The binder covers a patch of a nuclease homologue from Rhodobacterales that is built from loops, with strands and helices alongside. Acidic side chains and arginines are scattered across it, among exposed aromatic rings and backbone groups available for hydrogen bonding.

Target sequence: MALALIAGQVDAETINLATVYVVDGDTIRMDGDSWRLVGLDTPETYEPGCDYELALGQAATARLRGLMASGRVVEVIRLPGRDRFDRGLARLFIGGEDIADILVREGLARPYEGGRRLGWCG

The starting binder, an antibody Fv: VH: EVQLVESGGGLVQPGGSLKLSCAASGFTFSDYSINWVRQAPGKGLEWVARIRSKDRGYDTYYADSVKDRFTISRDDSKNTAYLQMNNLKTEDTAVYYCARDDPDSKPFKLYWGQGTLVTVSS VL: QTVVTQEPSLTVSPGGTVTLTCGSSTGAITDGIHVNWVQQKPGQAPRGLIGSTFIRDSGTPARFSGSLLGGKAALTLSGVQPEDEAEYYCLLPASSSQVFGGGTKLTVL

Predicted starting complex, target first:
């Protein structure tokens, strides 16, 4: 079913988990590069604003790692271009569902399309 | 290419005030958090303060040892961060470094200035 | 208040292997906690070595590696060179603040 795919013919790649490092809930490293997962913002684990943000960000990170290790097919779509931090842009799918949708639905992330980020503290 | 240049250090008596500047170049300043870190003579590094990026609402954070005496600020139009230090004490004597840090710049890399010496002595 | 503990000093022979550790008073350091390692040579500004616990900064020699070991963050130097003689700090988040360890003075003899 290609209904969820914008282009209708998306070149997804099956990913080998041994070659990917999950940095946090919206960033992975693969092929020697950093990749921003588009469509979501997860709480910060490096410069958290409070204990809640740290804990939720760690939960988001752990959840993404768990999803990738679930035994379901893990696929990546590499998008053209780089962001202002010189990261690649990608979508990551677990069992055909975009992880952005999964983490947002589970309250571990917010939808994000650029601009000001909402805080997690307070 | 990335440069941070601290200035404004000097000799001041206890109870006095001093304002440090951190002039930045080689990157889009408004995208990044700025930190002040100090090192007393012969001692280790101590984190002092952070001001978050524009996307993060310019939130500020302070070490307990300086809270209510120091104020971090920034002027993105001048690519400059500031540390206003009031009611200075002899234990504030240190080399003060500014460092660029941002959780969106992955891998997380601290870029350091060369430091400016503050001496608080009667 | 979080206390971050490092060995005060370590000694290693040129070509040897040494592991520096970084422990937190709040509990085990997990892979969800981002640890930075920072090198400072005498008379110089600090320099970042490792970010996100495992990832070498650009320009960091391959002999430096970051890991988790027994609930602590670890910096391992394999094939130590004389120029690695320096002070090494770990830095980790603590609520809304950042906390440096006390630093490890590495002597290469």
């Amino acid at each position: 079913m290609a209904l969820a795919l914008i282009a209708g013919q998306v070149d997804a790649e099956t990913i080998n988990l041994a070659t990917v490092y999950v940095v946090d809930g919206d960033t992975i490293r693969m092929d020697g590069d950093s990749w921003r997962l588009v469509g979501l913002d997860t709480p910060e684990t490096y410069e958290p604003g409070c204990d809640y943000e740290l804990a939720l960000g760690q939960a988001a990170t752990a959840r993404l790692r768990g999803l990738m290790a679930s035994g379901r097919v893990v696929e990546v779509i590499r998008l053209p271009g780089r962001d202002r931090f010189d990261r690649g842009l990608a979508r990551l799918f677990i069992g055909g569902e975009d992880i952005a949708d999964i983490l947002v639905r589970e309250g571990l992330a917010r939808p994000y399309e650029g601009g000001r980020r909402l805080g997690w503290c307070g | 290419e990335v440069q941070l240049v601290e200035s404004g250090g000097g000799l001041v008596q206890p109870g006095g005030s001093l304002k440090l500047s951190c002039a930045a170049s080689g990157f889009t300043f408004s995208d990044y958090s700025i930190n002040w870190v100090r090192q007393a003579p012969g001692k280790g590094l101590e984190w002092v303060a952070r001001i978050r990026s524009k996307d993060r609402g310019y939130d500020t954070y302070y070490a307990d040892s300086v809270k209510d005496r120091f104020t971090i600020s920034r002027d993105d139009s001048k690519n400059t961060a500031y540390l206003q230090m009031n009611n200075l004490k002899t234990e504030d004597t240190a080399v003060y470094y500014c460092a660029r840090d941002d959780p969106d710049s992955k891998p997380f890399k601290l870029y350091w200035g060369q430091g400016t010496l503050v001496t608080v002595s009667s | 208040q979080t206390v971050v503990t490092q060995e005060p000093s370590l000694t290693v022979s040129p070509g040897g292997t040494v592991t520096l550790t970084c422990g937190s008073s709040t509990g085990a350091i997990t892979d969800g906690i981002h640890v930075n390692w920072v090198q400072q040579k005498p008379g110089q500004a600090p320099r970042g070595l490792i970010g996100s616990t495992f990832i070498r900064d650009s320009g960091t020699p391959a002999r430096f590696s970051g890991s988790l070991l027994g609930g602590k963050a670890a910096l391992t130097l394999s094939g130590v060179q004389p120029e690695d003689e320096a002070e090494y700090y770990c830095l980790l988040p603590a609520s809304s603040s950042q906390v440096f360890g006390g630093g490890t003075k590495l002597t290469v003899l």

Every structure and binding outcome here comes from prediction, and none has been measured. Numbering runs sequentially along each chain, without an antibody numbering scheme. Binder residues are marked heavy or light, and unmarked residues belong to the target. Each design is compared with the parent, meaning the best design so far.

We begin with heavy L110D + light D31T. Heavy L110 only grazes target Y46, while light D31 rests against R65 in a salt bridge. With these mutations, binding is predicted to go down. The new aspartate finds no lasting partner, and the threonine hydrogen-bonds to R65. Losing the charge pair may be the cost, though either mutation could be responsible. The starting design remains the parent.

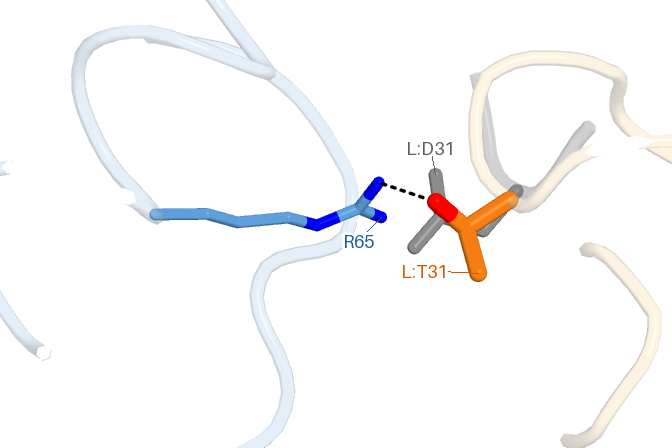
Light D31T beside target R65, with the old side chain gray, the new one orange and the target blue. Here and below, any dashes link polar atoms that lie close in one sampled model; only those that persist from model to model count as bonds in the text.

Next is heavy D101F + heavy D104K. Heavy D101 hydrogen-bonds to Y46 and lies against acidic E47. Heavy D104 pairs with R117 and contacts F85 and R87, but sits near acidic E44. Against the parent, modelled binding is judged better, and both mutations are kept. The phenylalanine leans on Y46, and the lysine forms a salt bridge with E44, although it approaches R87. Together they probably ease repulsion from the target's glutamates.

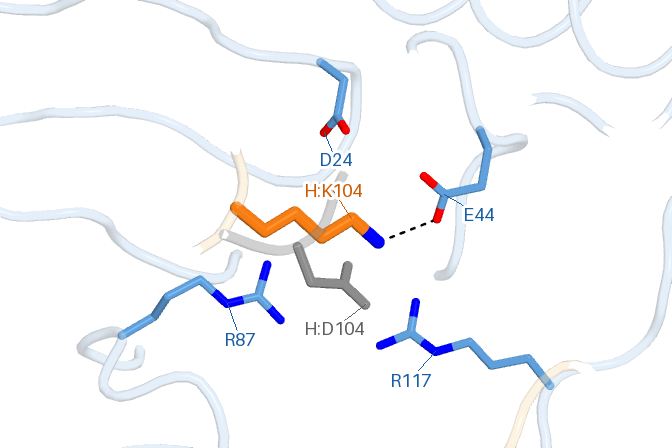
Heavy D104K among target D24, E44, R87 and R117, with the old binder laid onto the new pose.

Heavy K106N replaces a lysine that now pairs with D33 and lies close to R82. Predicted binding afterwards is stronger, making this the parent. The asparagine hydrogen-bonds to R29, D33 and S34, and to the backbone of S34 and D86. A neutral amide both donates and accepts hydrogen bonds, which likely suits this patch of mixed charge.

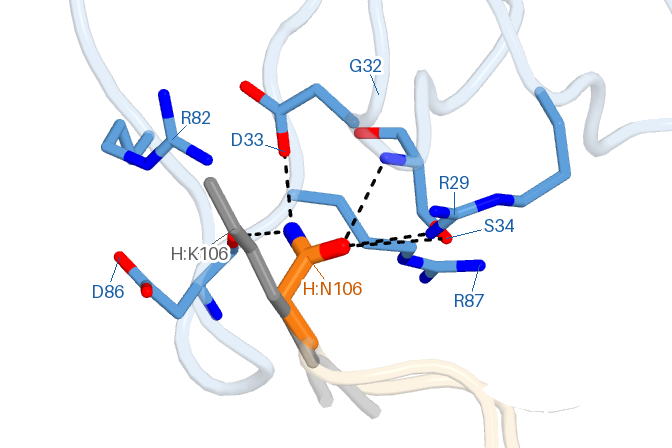
Heavy K106N with target R29, D33, S34, R82 and D86.

Heavy R50D changes an arginine that lies along E47 and hydrogen-bonds to the P48 backbone. It is predicted to reduce affinity relative to the parent and is dropped. The aspartate puts a negative charge beside E47, so repulsion is the likely cause. Salt bridges from heavy R52 and heavy R56 also disappear.

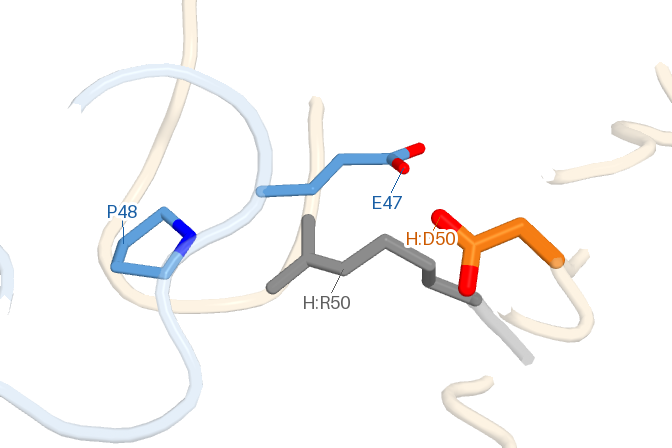
Heavy R50D beside target E47 and P48.

In heavy P103G + light S95G, the original proline sits against Y46 and the serine hydrogen-bonds to D51. If both are replaced, binding is expected to fall sharply, so the parent stays. Each glycine merely brushes the target, and heavy N106 loses some of its contacts. Lost packing and looser loops plausibly combine, but the two mutations cannot be weighed separately.

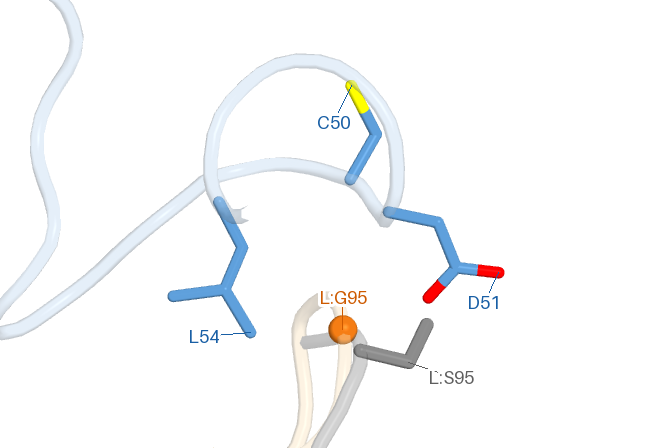
Light S95G near target C50, D51 and L54.

Light P93V alters a proline in contact with L54. Its computed binding is judged about equivalent to the parent's, and it is not adopted. The valine retains L54 and also reaches Y46 and P48. Either small nonpolar residue seems to serve, and extra contacts need not bring a gain.

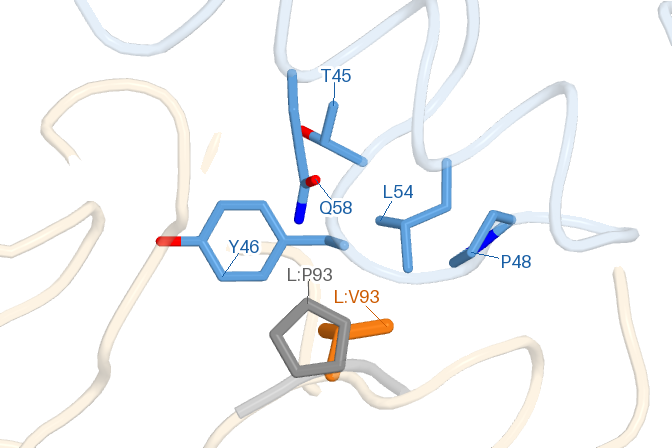
Light P93V with target Y46, P48 and L54.

Now take light H34Q + light D57E. The histidine hydrogen-bonds to T45 and the V23 backbone and touches D24 and Y46, whereas light D57 has no stable contact. Modelled binding after the change is stronger, and both mutations carry forward. The glutamine preserves those hydrogen bonds and adds one to Y46, while the glutamate stays out of contact. The flexible amide is the likelier contributor, though it is not tested alone.

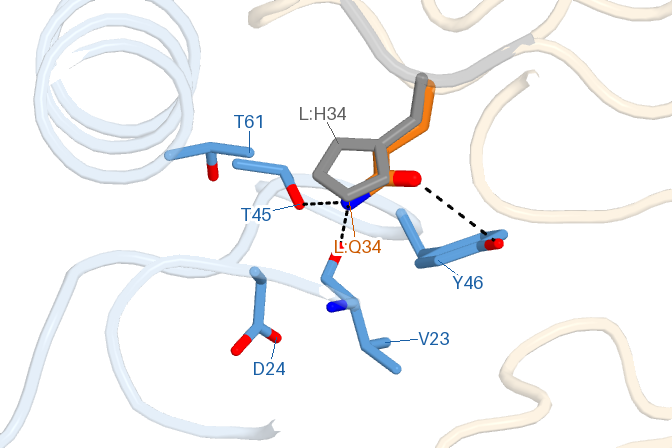
Light H34Q with target V23, D24, T45 and Y46.

Light S52G removes a side chain that hydrogen-bonds to Y46 and the V23 backbone. Compared with the parent, it is predicted to lower affinity and is set aside. Glycine keeps the bonds from its own backbone to Y46 and R65, which points to the missing hydroxyl as the cause.

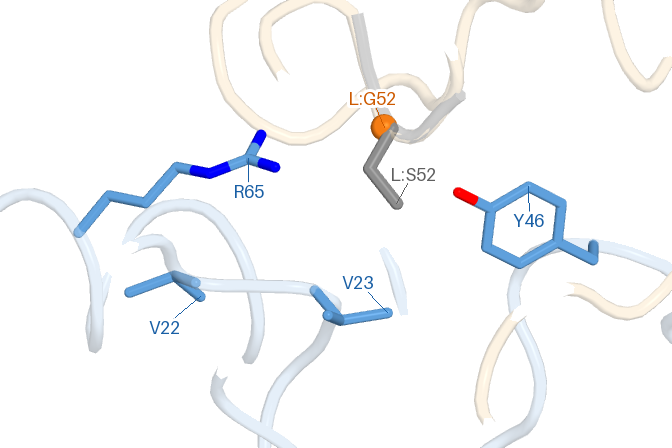
Light S52G with target V23, Y46 and R65.

Heavy D102N neutralizes an aspartate close to E44 and E47. If it is applied, predicted binding stays roughly flat, and the parent is unchanged. The asparagine hardly meets either glutamate. Less repulsion might be expected to help, and the contacts do not explain why it brings no gain.

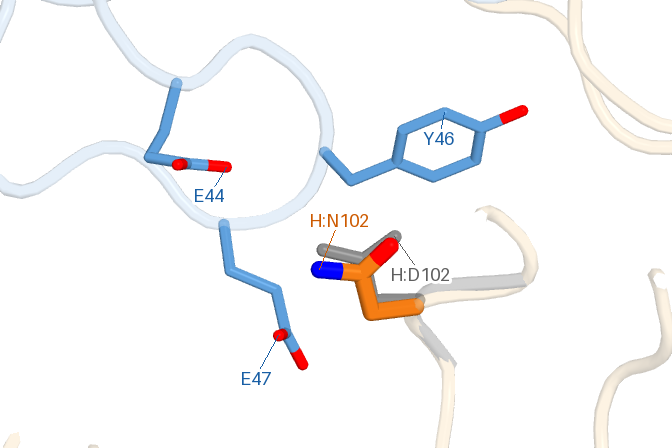
Heavy D102N near target E44, Y46 and E47.

Light Q34P + light S95R replaces the glutamine bonded to V23, T45 and Y46 and the serine bonded to D51. Set against the parent, its modelled binding is judged worse, and neither mutation is kept. Proline still lies against T45 and Y46 but makes no hydrogen bonds there, while arginine forms a salt bridge with D51. The lost bonds probably outweigh the new charge pair.

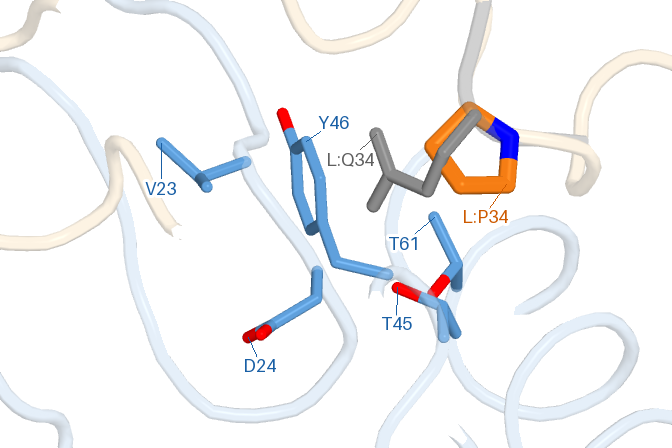
Light Q34P with target V23, T45 and Y46.

Heavy R52W exchanges an arginine that pairs with E53 and hydrogen-bonds to the E47 backbone. Predicted binding afterwards is about the same, so the parent stands. Tryptophan keeps the backbone bond and settles against G49, while heavy R56 shifts its salt bridge from E44 to E53. These adjustments may offset the lost charge.

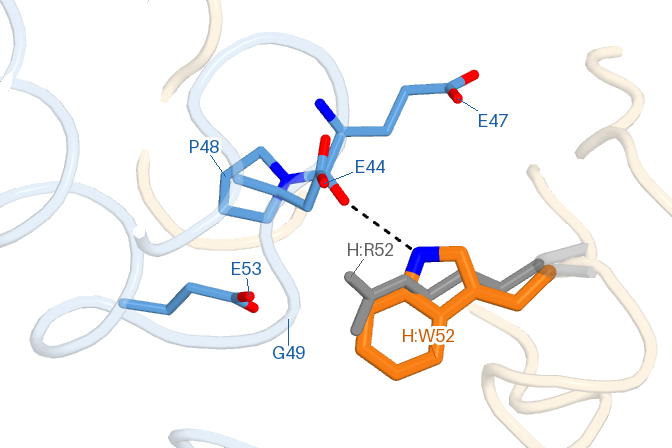
Heavy R52W with target E44, E47, G49 and E53.

In heavy R56W + light N36P, the outgoing arginine pairs with E44 near R117, and the asparagine only skims Y46. The combination is predicted to reduce affinity and is discarded. Tryptophan lies against E44 and W120, and proline against Y46, but light S52 loses its hydrogen bonds to V23 and Y46. That loss, the missing salt bridge, or both could account for the result.

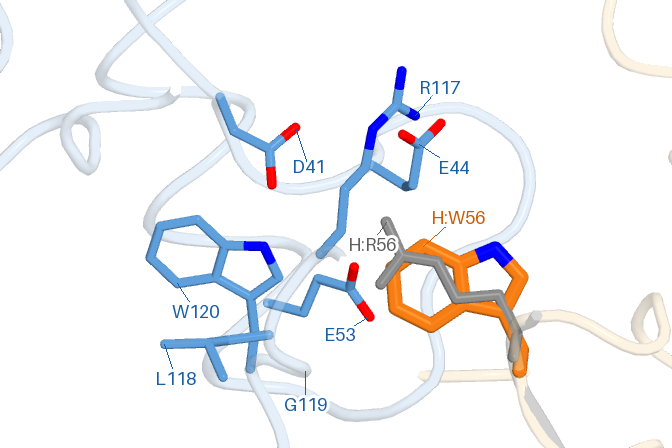
Heavy R56W with target E44, E53, R117 and W120.

Heavy S105G + light S95V changes serines that touch F85 and hydrogen-bond to D51, respectively. With both applied, binding is expected to stay about level, and the parent is retained. The glycine backbone bonds to S34, and valine rests against D51. New contacts may balance the old, and the hydrogen bond to D51 appears dispensable.

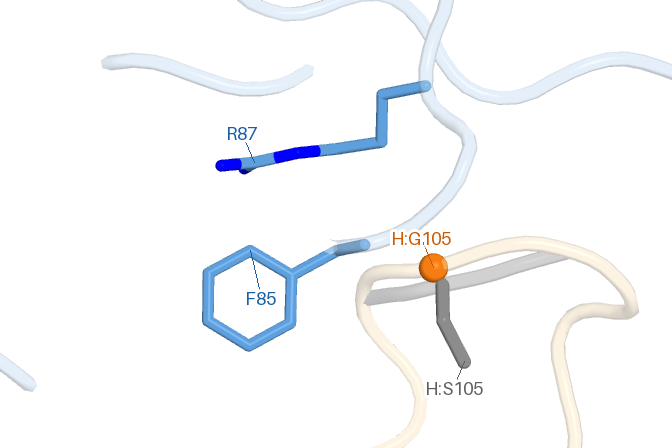
Heavy S105G near target F85 and R87.

Light I33H + light I55F replaces one isoleucine that grazes Q58 and another that nestles against Y21, V23 and R29. Its computed binding is judged worse than the parent's, so it is not kept. Histidine remains at the fringe of Q58, while phenylalanine keeps Y21 and R29 but loses V23. The flat ring may fit less well than a branched chain, though the histidine could also contribute.

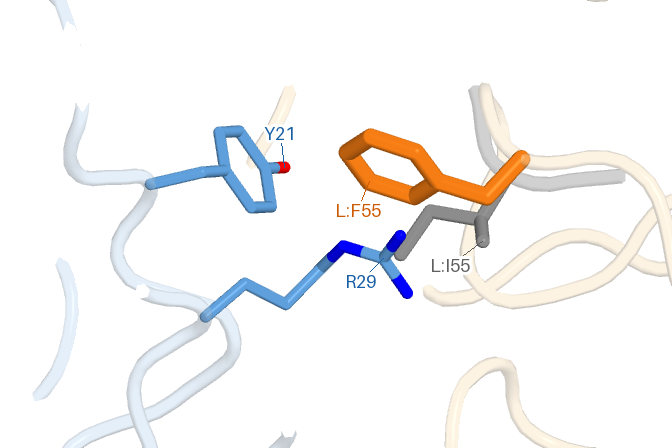
Light I55F beside target Y21 and R29, with the old binder laid onto the new pose.

The best design overall carries heavy D101F + heavy D104K + heavy K106N + light H34Q + light D57E. It is predicted to bind far better than the start, and its interface is modelled with confidence.

Final sequence: VH: EVQLVESGGGLVQPGGSLKLSCAASGFTFSDYSINWVRQAPGKGLEWVARIRSKDRGYDTYYADSVKDRFTISRDDSKNTAYLQMNNLKTEDTAVYYCARFDPKSNPFKLYWGQGTLVTVSS VL: QTVVTQEPSLTVSPGGTVTLTCGSSTGAITDGIQVNWVQQKPGQAPRGLIGSTFIRESGTPARFSGSLLGGKAALTLSGVQPEDEAEYYCLLPASSSQVFGGGTKLTVL

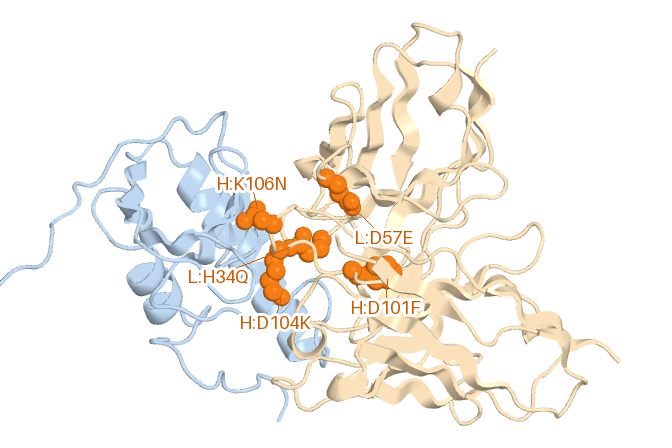
The whole final complex, with the target pale blue, the binder pale orange and side chains that differ from the start as orange spheres.

The predictions favor neutral hydrogen-bonding side chains at two sites: light Q34 and light S52 around target V23, T45 and Y46, and heavy N106 among R29, D33 and S34. Nonpolar support comes from heavy P103 on Y46 and light I55 on Y21, V23 and R29, though both are varied only alongside other mutations.

Near target E44 and E47, the models favor arginines at heavy 50 and 56, and phenylalanine with lysine in place of the aspartates at heavy 101 and 104. The initial Y46 contact and E44 salt bridge of that pair do not persist in the final model, so removing the acids may matter more. Heavy 52, heavy 102 and light 93 tolerate the substitutions tried. The changes to avoid, by these predictions, are an acid at heavy 50, loss of the side-chain hydrogen bonds around Y46, and glycines at heavy 103 and light 95 together.